Designing a minibinder for a carboxyltransferase domain-containing protein

The target is a carboxyltransferase domain-containing protein from Alphaproteobacteria.

Target sequence: MDIRVLTLGDSAFTIEFPKLKGAIGARSVRALRSCIEQEIDEGRLSGVFDIISASRSLTVCLNPDVANYSDVVESISVLAKKPLNNEGGHKSLWVLPACYEGDLAPDLSDVARRSGLSVEDVVSIHSSAIYDIFLIGFLPGFAFMGEIDPRLQFPRRTSPRIRVPAGSVGIANEQTAVYPWESPGGWHLIARCPVPFFDSAWAQPSLLSPGGSVKFRPISAEEYDDVTADLSAGRISPQSFLTNGEES

Starting binder sequence: GKEEIRREMRELLRAIERNKDRMSFDEGLEIYMSFNEKVYLETDFDELENGELFNIYWERLIRIFRRR

Predicted structure:
Amino acid sequence: MDIRVLTLGDSAFTIEFPKLKGAIGARSVRALRSCIEQEIDEGRLSGVFDIISASRSLTVCLNPDVANYSDVVESISVLAKKPLNNEGGHKSLWVLPACYEGDLAPDLSDVARRSGLSVEDVVSIHSSAIYDIFLIGFLPGFAFMGEIDPRLQFPRRTSPRIRVPAGSVGIANEQTAVYPWESPGGWHLIARCPVPFFDSAWAQPSLLSPGGSVKFRPISAEEYDDVTADLSAGRISPQSFLTNGEES
Amino acid sequence: GKEEIRREMRELLRAIERNKDRMSFDEGLEIYMSFNEKVYLETDFDELENGELFNIYWERLIRIFRRR
């Protein structure tokens, strides 16, 4: 594994994976973080008080009263150079409602046409898969998920929309995501999800986190309206779409 | 390019951190979102490229307002 180590004063350093990108980079960082946490739990590494993950890098913050800086750098560098298993268990599964109908899915017919599939097949393929969340970025609460079925993999639009509606479920290349905010965007919009993904008042402001999983549940336009109303009224919470991490 | 944007992000985060006692998380978030939208509209970066670029700064923004 090709890595770069960047010193940050006397008490922190960053491990970078400069040649990895996208989901592979993010999964490699998560795998390294898990290895470091296991070394801490098993008592082979001490004095680490924080670990900050990014898309292709991991920063380790040390207590210099406890840790030998050079020894920790060496230990973690050895871990980072090994092949990393980033196929850890999916500890949380979100089942998110999504409506693939009408104006809520403005690009669905075009995606079906380009793929040579019926609309019903596109919906079935997209909604039957369980997607790994590998990165939160772009917008607050925007969770990059993958990988979608190769038959649905197309480049984003050449001209992005100026205003993608909040809740829009998009696909581009290997990824799917829900746009949490009205924003510019170039992904193909095949559904809309009524669930909010971010609130600064929540203990965890982003509903979704890397390492979790998502499956979309197709709903009718009538159910979309009902779920929207229930969420707005507080009769259900966004957290209620989590399955408690146990499979039936 | 990306290095110039990274420099601007670092400067923006330093300014937010210096002023955090005089602003809310929502205010810091609005500054972040405004800058991110500007970058998206002024560049050819797609959502994933933008997401990778901004990911570490999102993590730092949360830490400024939320203690570990």

All structures and outcomes here are computed predictions, and none has been tested by experiment.

Trial 1. The starting binder, our first working design, takes proline in place of Leu48, a third-helix residue resting against the target's Phe134 and Phe144. Predicted binding goes down sharply. The model can no longer place the binder reliably. Proline lacks a backbone amide hydrogen and has less reach than leucine, so it probably disturbs both the helix and the hydrophobic contact. Leu48 stays.

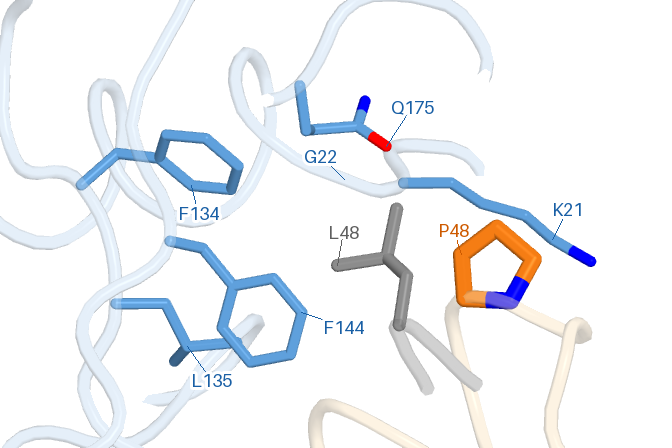
Proline (orange) in place of Leu48 (gray), overlaid on the earlier pose, with target residues including Phe134 and Phe144 in blue. The close-ups each come from a single predicted structure, whose polar contacts are dashed; a bond that most other predictions lack is treated as absent in the text.

Trial 2. The binder's second helix takes aspartate in place of Glu37 and methionine in place of Leu41. Both old residues touch the target's Pro184, and Glu37 forms a salt bridge with its Arg163. This pair of mutations is predicted to disfavor binding. Methionine keeps the proline contact, while the shorter aspartate loses the bridge and only grazes target Leu139 and Pro184. Lost reach may be responsible, but the mutations are not tested separately. Neither is kept.

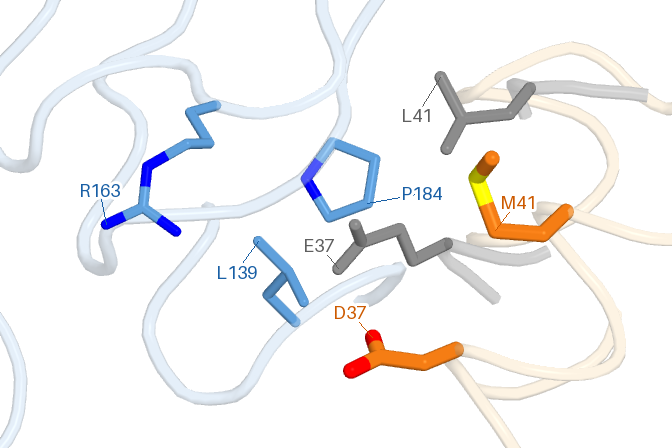
Aspartate in place of Glu37 and methionine in place of Leu41, with target Leu139, Arg163 and Pro184.

Trial 3. The binder takes leucine in place of Asn50, which lies against target Phe138 from the third helix, and glycine in place of Arg67, a tail residue with no lasting target contact. The pair seems to help predicted binding, and both enter the working design. Leucine still meets Phe138, and a nonpolar side chain plausibly suits that ring better, though the glycine may contribute. Elsewhere, binder Tyr40 gains target Pro160 and binder Arg66 bonds to the backbone of target Ala203, while binder Ile56 leaves target Ala54.

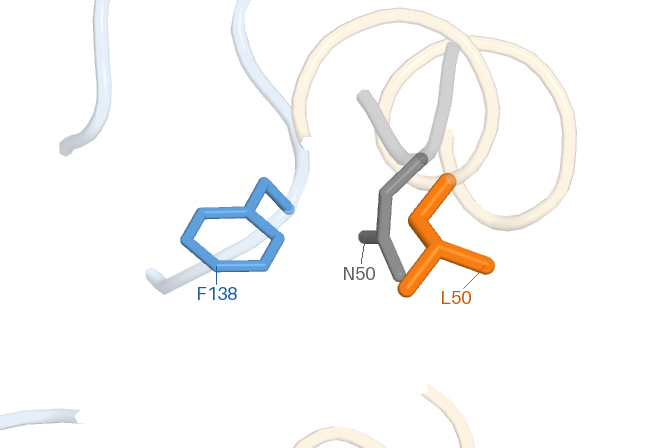
Leucine in place of Asn50, with target Phe138.

Trial 4. Valine goes in place of Phe45, a binder loop residue that only brushes target Arg156. For this mutation, the model expects binding to fall. Valine brushes the same arginine, but the backbone of binder Asp44 loses its hydrogen bond to it. The larger ring may help hold the loop in shape, and Phe45 stays.

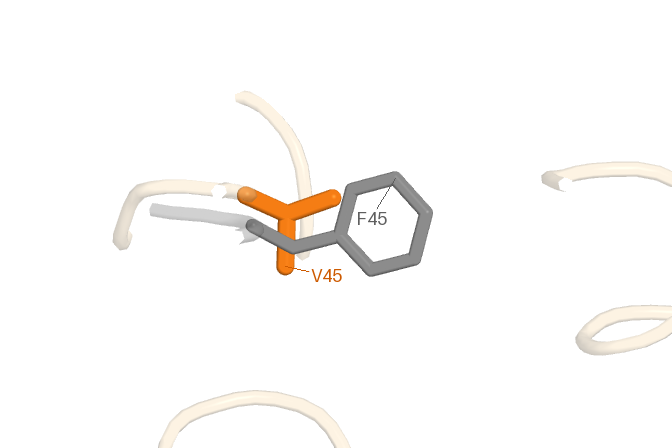
Valine in place of Phe45, with no target residue near enough to draw.

Trial 5. The binder takes tryptophan in place of Glu37, which currently rests on target Pro184. Predicted binding goes down steeply. Tryptophan touches the target's Phe138, Leu139, Ser183 and Pro184, but binder Met33 loses target Trp181, and binder Tyr40 loses target Pro160 and Gly185. The bulky ring appears to gain its contacts at its neighbors' expense. Glu37 stays.

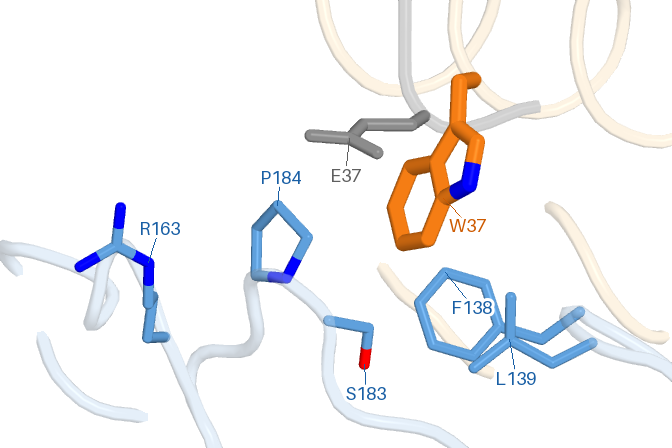
Tryptophan in place of Glu37, with target Phe138, Leu139, Arg163, Ser183 and Pro184.

Trial 6. Lysine goes in place of Glu47, at the start of the binder's third helix. The glutamate sits among the target's Phe138, Phe144 and Trp187, pairs with its Arg156, and hydrogen bonds to its Tyr179, Trp187 and Gly186 backbone. In the model, this charge reversal strongly disfavors binding. Lysine still lies among the rings, but those polar bonds vanish, as does the bond from binder Tyr40 to target Arg156. The pocket likely needs a negatively charged hydrogen bond acceptor. Glu47 stays.

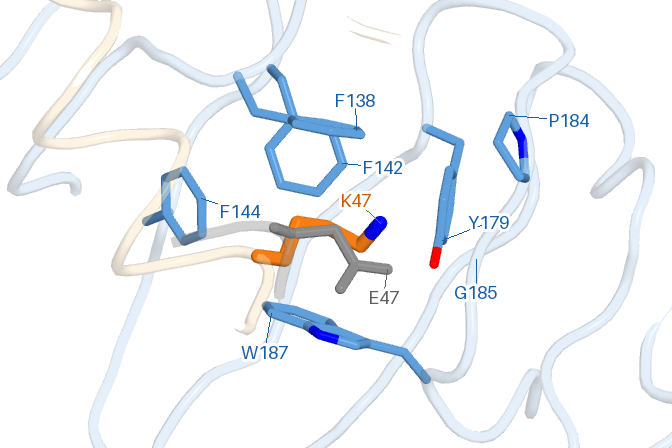
Lysine in place of Glu47, with target residues including Phe138, Phe144, Tyr179 and Trp187.

Trial 7. The binder's second helix takes isoleucine in place of Met33, which contacts target Pro140 and Trp181. This seems to help predicted binding, and Ile33 joins the working design. It keeps both partners, while binder Tyr32 now reaches target Pro140 and binder Glu37 reaches target Ser183. The shorter, less flexible side chain may let the helix settle closer.

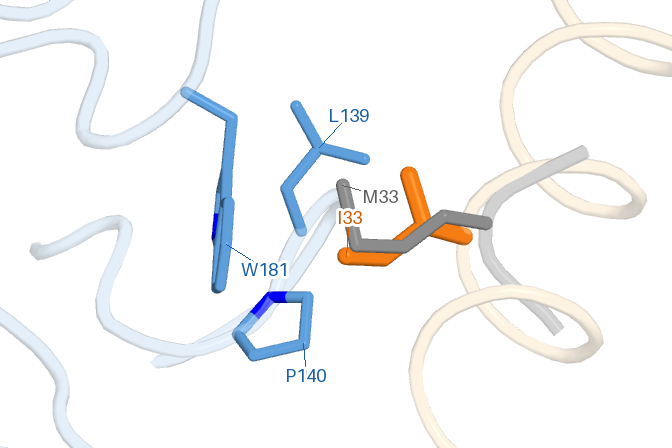
Isoleucine in place of Met33, with target Leu139, Pro140 and Trp181.

Trial 8. The binder takes tyrosine in place of Asp46, a loop residue lying against target Arg156, and serine in place of Glu47, that arginine's salt bridge partner. For this pair, the model expects binding to fall a long way. No dependable bound arrangement emerges. Serine is probably too short to replace glutamate's bonds, although both mutations remove negative charge near the arginine and either could matter. Both are dropped.

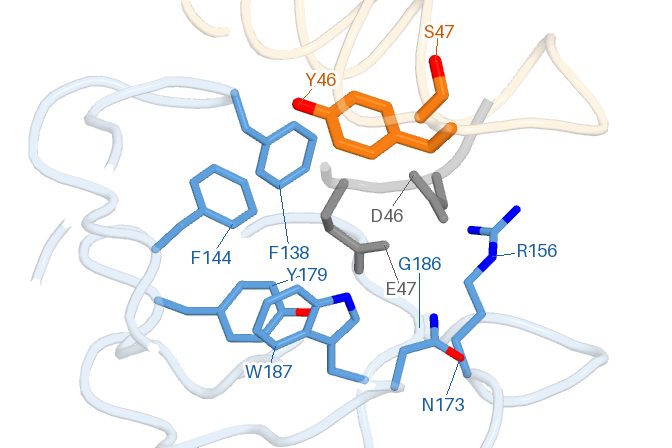
Tyrosine in place of Asp46 and serine in place of Glu47, overlaid on the earlier pose, with target residues including Arg156, Tyr179 and Trp187.

Trial 9. The binder takes tyrosine in place of Phe25, which touches target Ser200 from the second helix, and tyrosine in place of Glu47, in the aromatic pocket. Predicted binding goes down sharply, and the binder's placement becomes uncertain. Losing the carboxylate is the likely cause, given trial 6, but the effect at position 25 cannot be separated. Neither mutation is kept.

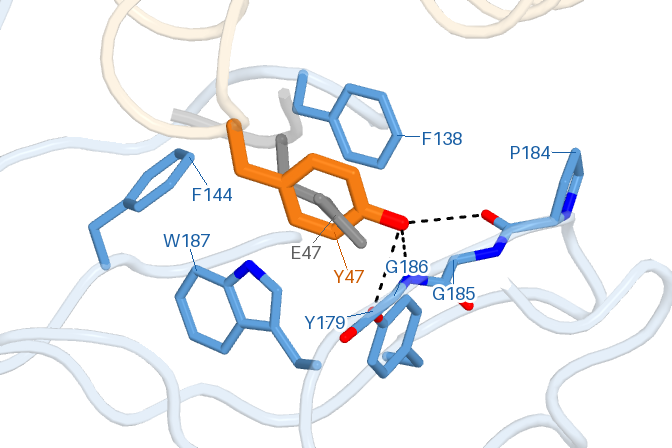
Tyrosine in place of Glu47, with target residues including Phe138, Phe144, Tyr179 and Trp187.

Trial 10. Lysine goes in place of Arg66, which reaches from the end of the binder's third helix to hydrogen bond with the target backbone at Ser200, Trp202 and Ala203. This mutation is predicted to disfavor binding. Lysine gains contact with target Pro205 but loses the Ala203 bond, and the contacts gained in trial 7 disappear. Since the charge is unchanged, arginine's broad array of hydrogen bond donors probably matters. Arg66 stays.

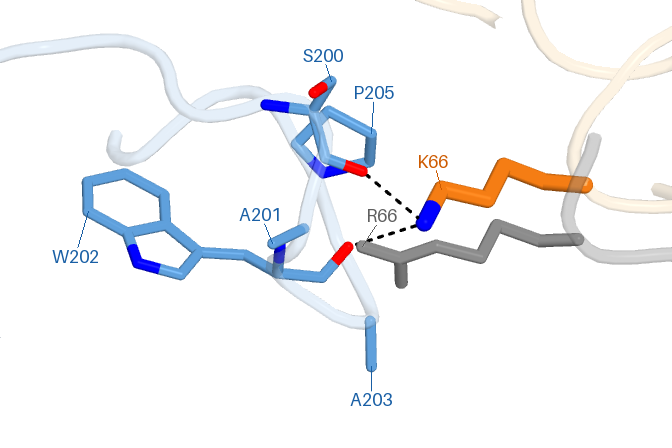
Lysine in place of Arg66, with target residues including Ser200, Trp202, Ala203 and Pro205.

Trial 11. The binder's third helix takes glutamate in place of Gly51, which skims the target's Leu135, Gly137, Phe138 and Phe144. This seems to hurt predicted binding badly. Glutamate presses against those residues, while binder Glu47 loses its salt bridge to target Arg156 and binder Leu48 loses target Phe134. Glycine likely allows a close approach that a long, charged side chain obstructs. Gly51 stays.

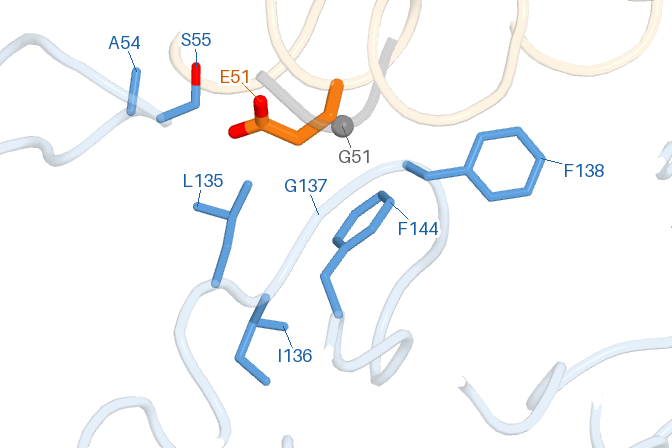
Glutamate in place of Gly51, with target residues including Leu135, Gly137, Phe138 and Phe144.

Trial 12. The binder takes alanine in place of Asn36, a second-helix residue now grazing target Phe138 and Leu139, and lysine in place of Glu52, a third-helix residue hydrogen bonded to target Ser55. For this pair, the model expects binding to rise, and both are carried forward. Alanine remains in faint contact, and lysine gives up Ser55 and merely brushes target Leu135. However, binder Glu47 now also lies against target Phe142 and Tyr179, and binder Phe54 meets target Phe138. The benefit may come from better seating nearby, and neither mutation can be credited alone.

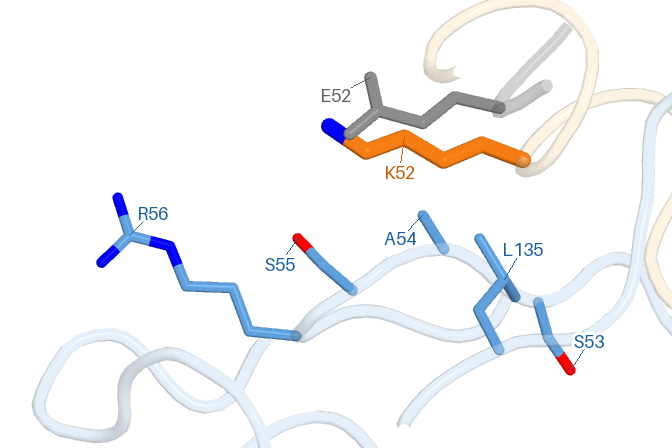
Lysine in place of Glu52, with target residues including Ser55, Arg56 and Leu135.

Trial 13. The binder's third helix takes histidine in place of Leu53, which has no persistent target contact. Predicted binding goes down. Histidine also stays clear of the target, and a distant salt bridge from binder Arg68 to target Asp41 is lost. The contacts do not clearly explain the decline. Leu53 stays.

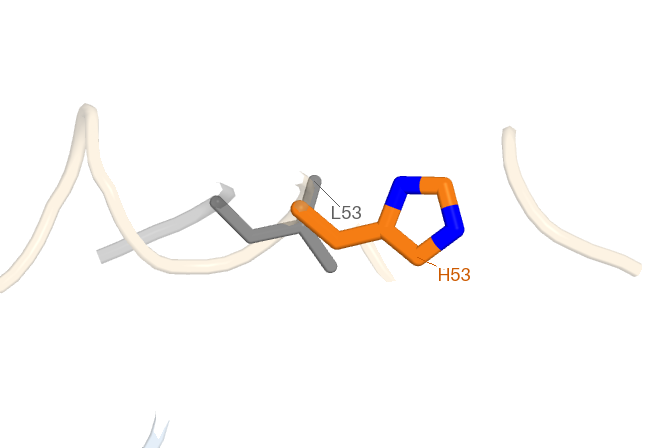
Histidine in place of Leu53, with no target residue near enough to draw.

Trial 14. The binder takes asparagine in place of Leu41, which touches target Pro184, and proline in place of Ile56, which meets target Asp50 and Ile52 from the third helix. Together they have a roughly neutral influence on predicted binding. The Pro184 and Ile52 contacts persist, while the Asp50 contact and binder Arg68's bridge are lost. These positions may be fairly tolerant, though opposing effects could cancel. The working design is unchanged.

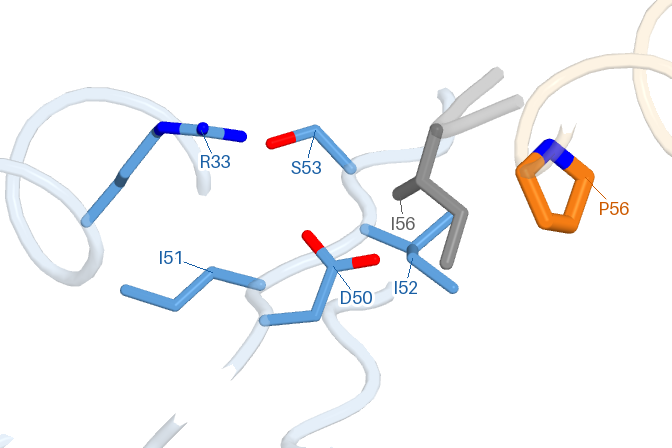
Proline in place of Ile56, with target residues including Arg33, Asp50 and Ile52.

Trial 15. The binder takes glutamine in place of Asp46 and phenylalanine in place of Glu47, both old residues being in contact with target Arg156. The pair seems to hurt predicted binding greatly. Glutamine still touches the arginine and phenylalanine nestles among the target's rings, but glutamate's salt bridge and hydrogen bonds are gone. Filling the pocket apparently cannot replace those bonds, though the glutamine may share the blame. Both are dropped.

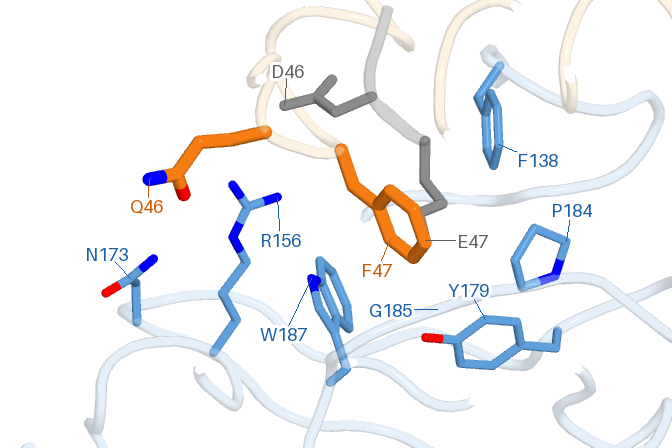
Glutamine in place of Asp46 and phenylalanine in place of Glu47, with target residues including Phe138, Arg156, Tyr179 and Trp187.

Trial 16. The binder's first helix takes glutamate in place of Arg18, which has no regular partner on the target. For this mutation, the model expects binding to hold about level. Glutamate finds no partner either, which probably explains the tolerance. Binder Arg68 again loses its bridge to target Asp41, suggesting that this bridge counts for little. Arg18 stays.

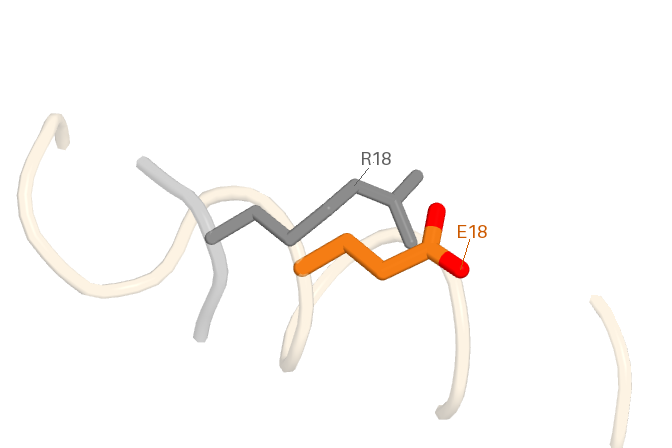
Glutamate in place of Arg18, with no target residue near enough to draw.

The best design overall is the working design from trial 12, which carries Ile33, Ala36, Leu50, Lys52 and Gly67. It is predicted to bind far better than the starting binder, and its interface is modelled with confidence.

Final binder sequence: GKEEIRREMRELLRAIERNKDRMSFDEGLEIYISFAEKVYLETDFDELELGKLFNIYWERLIRIFRGR

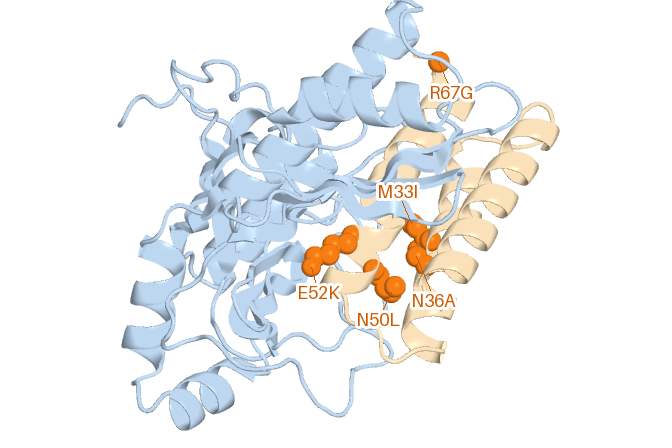
The final complex, with the target in pale blue, the binder in pale orange and the side chains that differ from the start as orange spheres.

Against this target, the predictions favor glutamate at binder position 47 above all. It pairs with target Arg156 and accepts hydrogen bonds within an aromatic pocket, and every variant lacking it fares far worse. Around it, they favor leucine at 48 against target Phe134 and Phe144, glycine at 51 where space appears tight, phenylalanine at loop position 45, and an undisturbed binder Tyr40.

Farther along the binder, the predictions favor a compact hydrophobic isoleucine at 33 against target Pro140 and Trp181, glutamate at 37 beside target Pro184, arginine at 66 to bond with the target backbone, and leucine over histidine at 53. Nonpolar Leu50, on target Phe138, is supported only together with Gly67, as Ala36 is with Lys52. The predictions argue against proline at 48, and against bulk at 37 or 51 that adds local contacts while breaking those of its neighbors.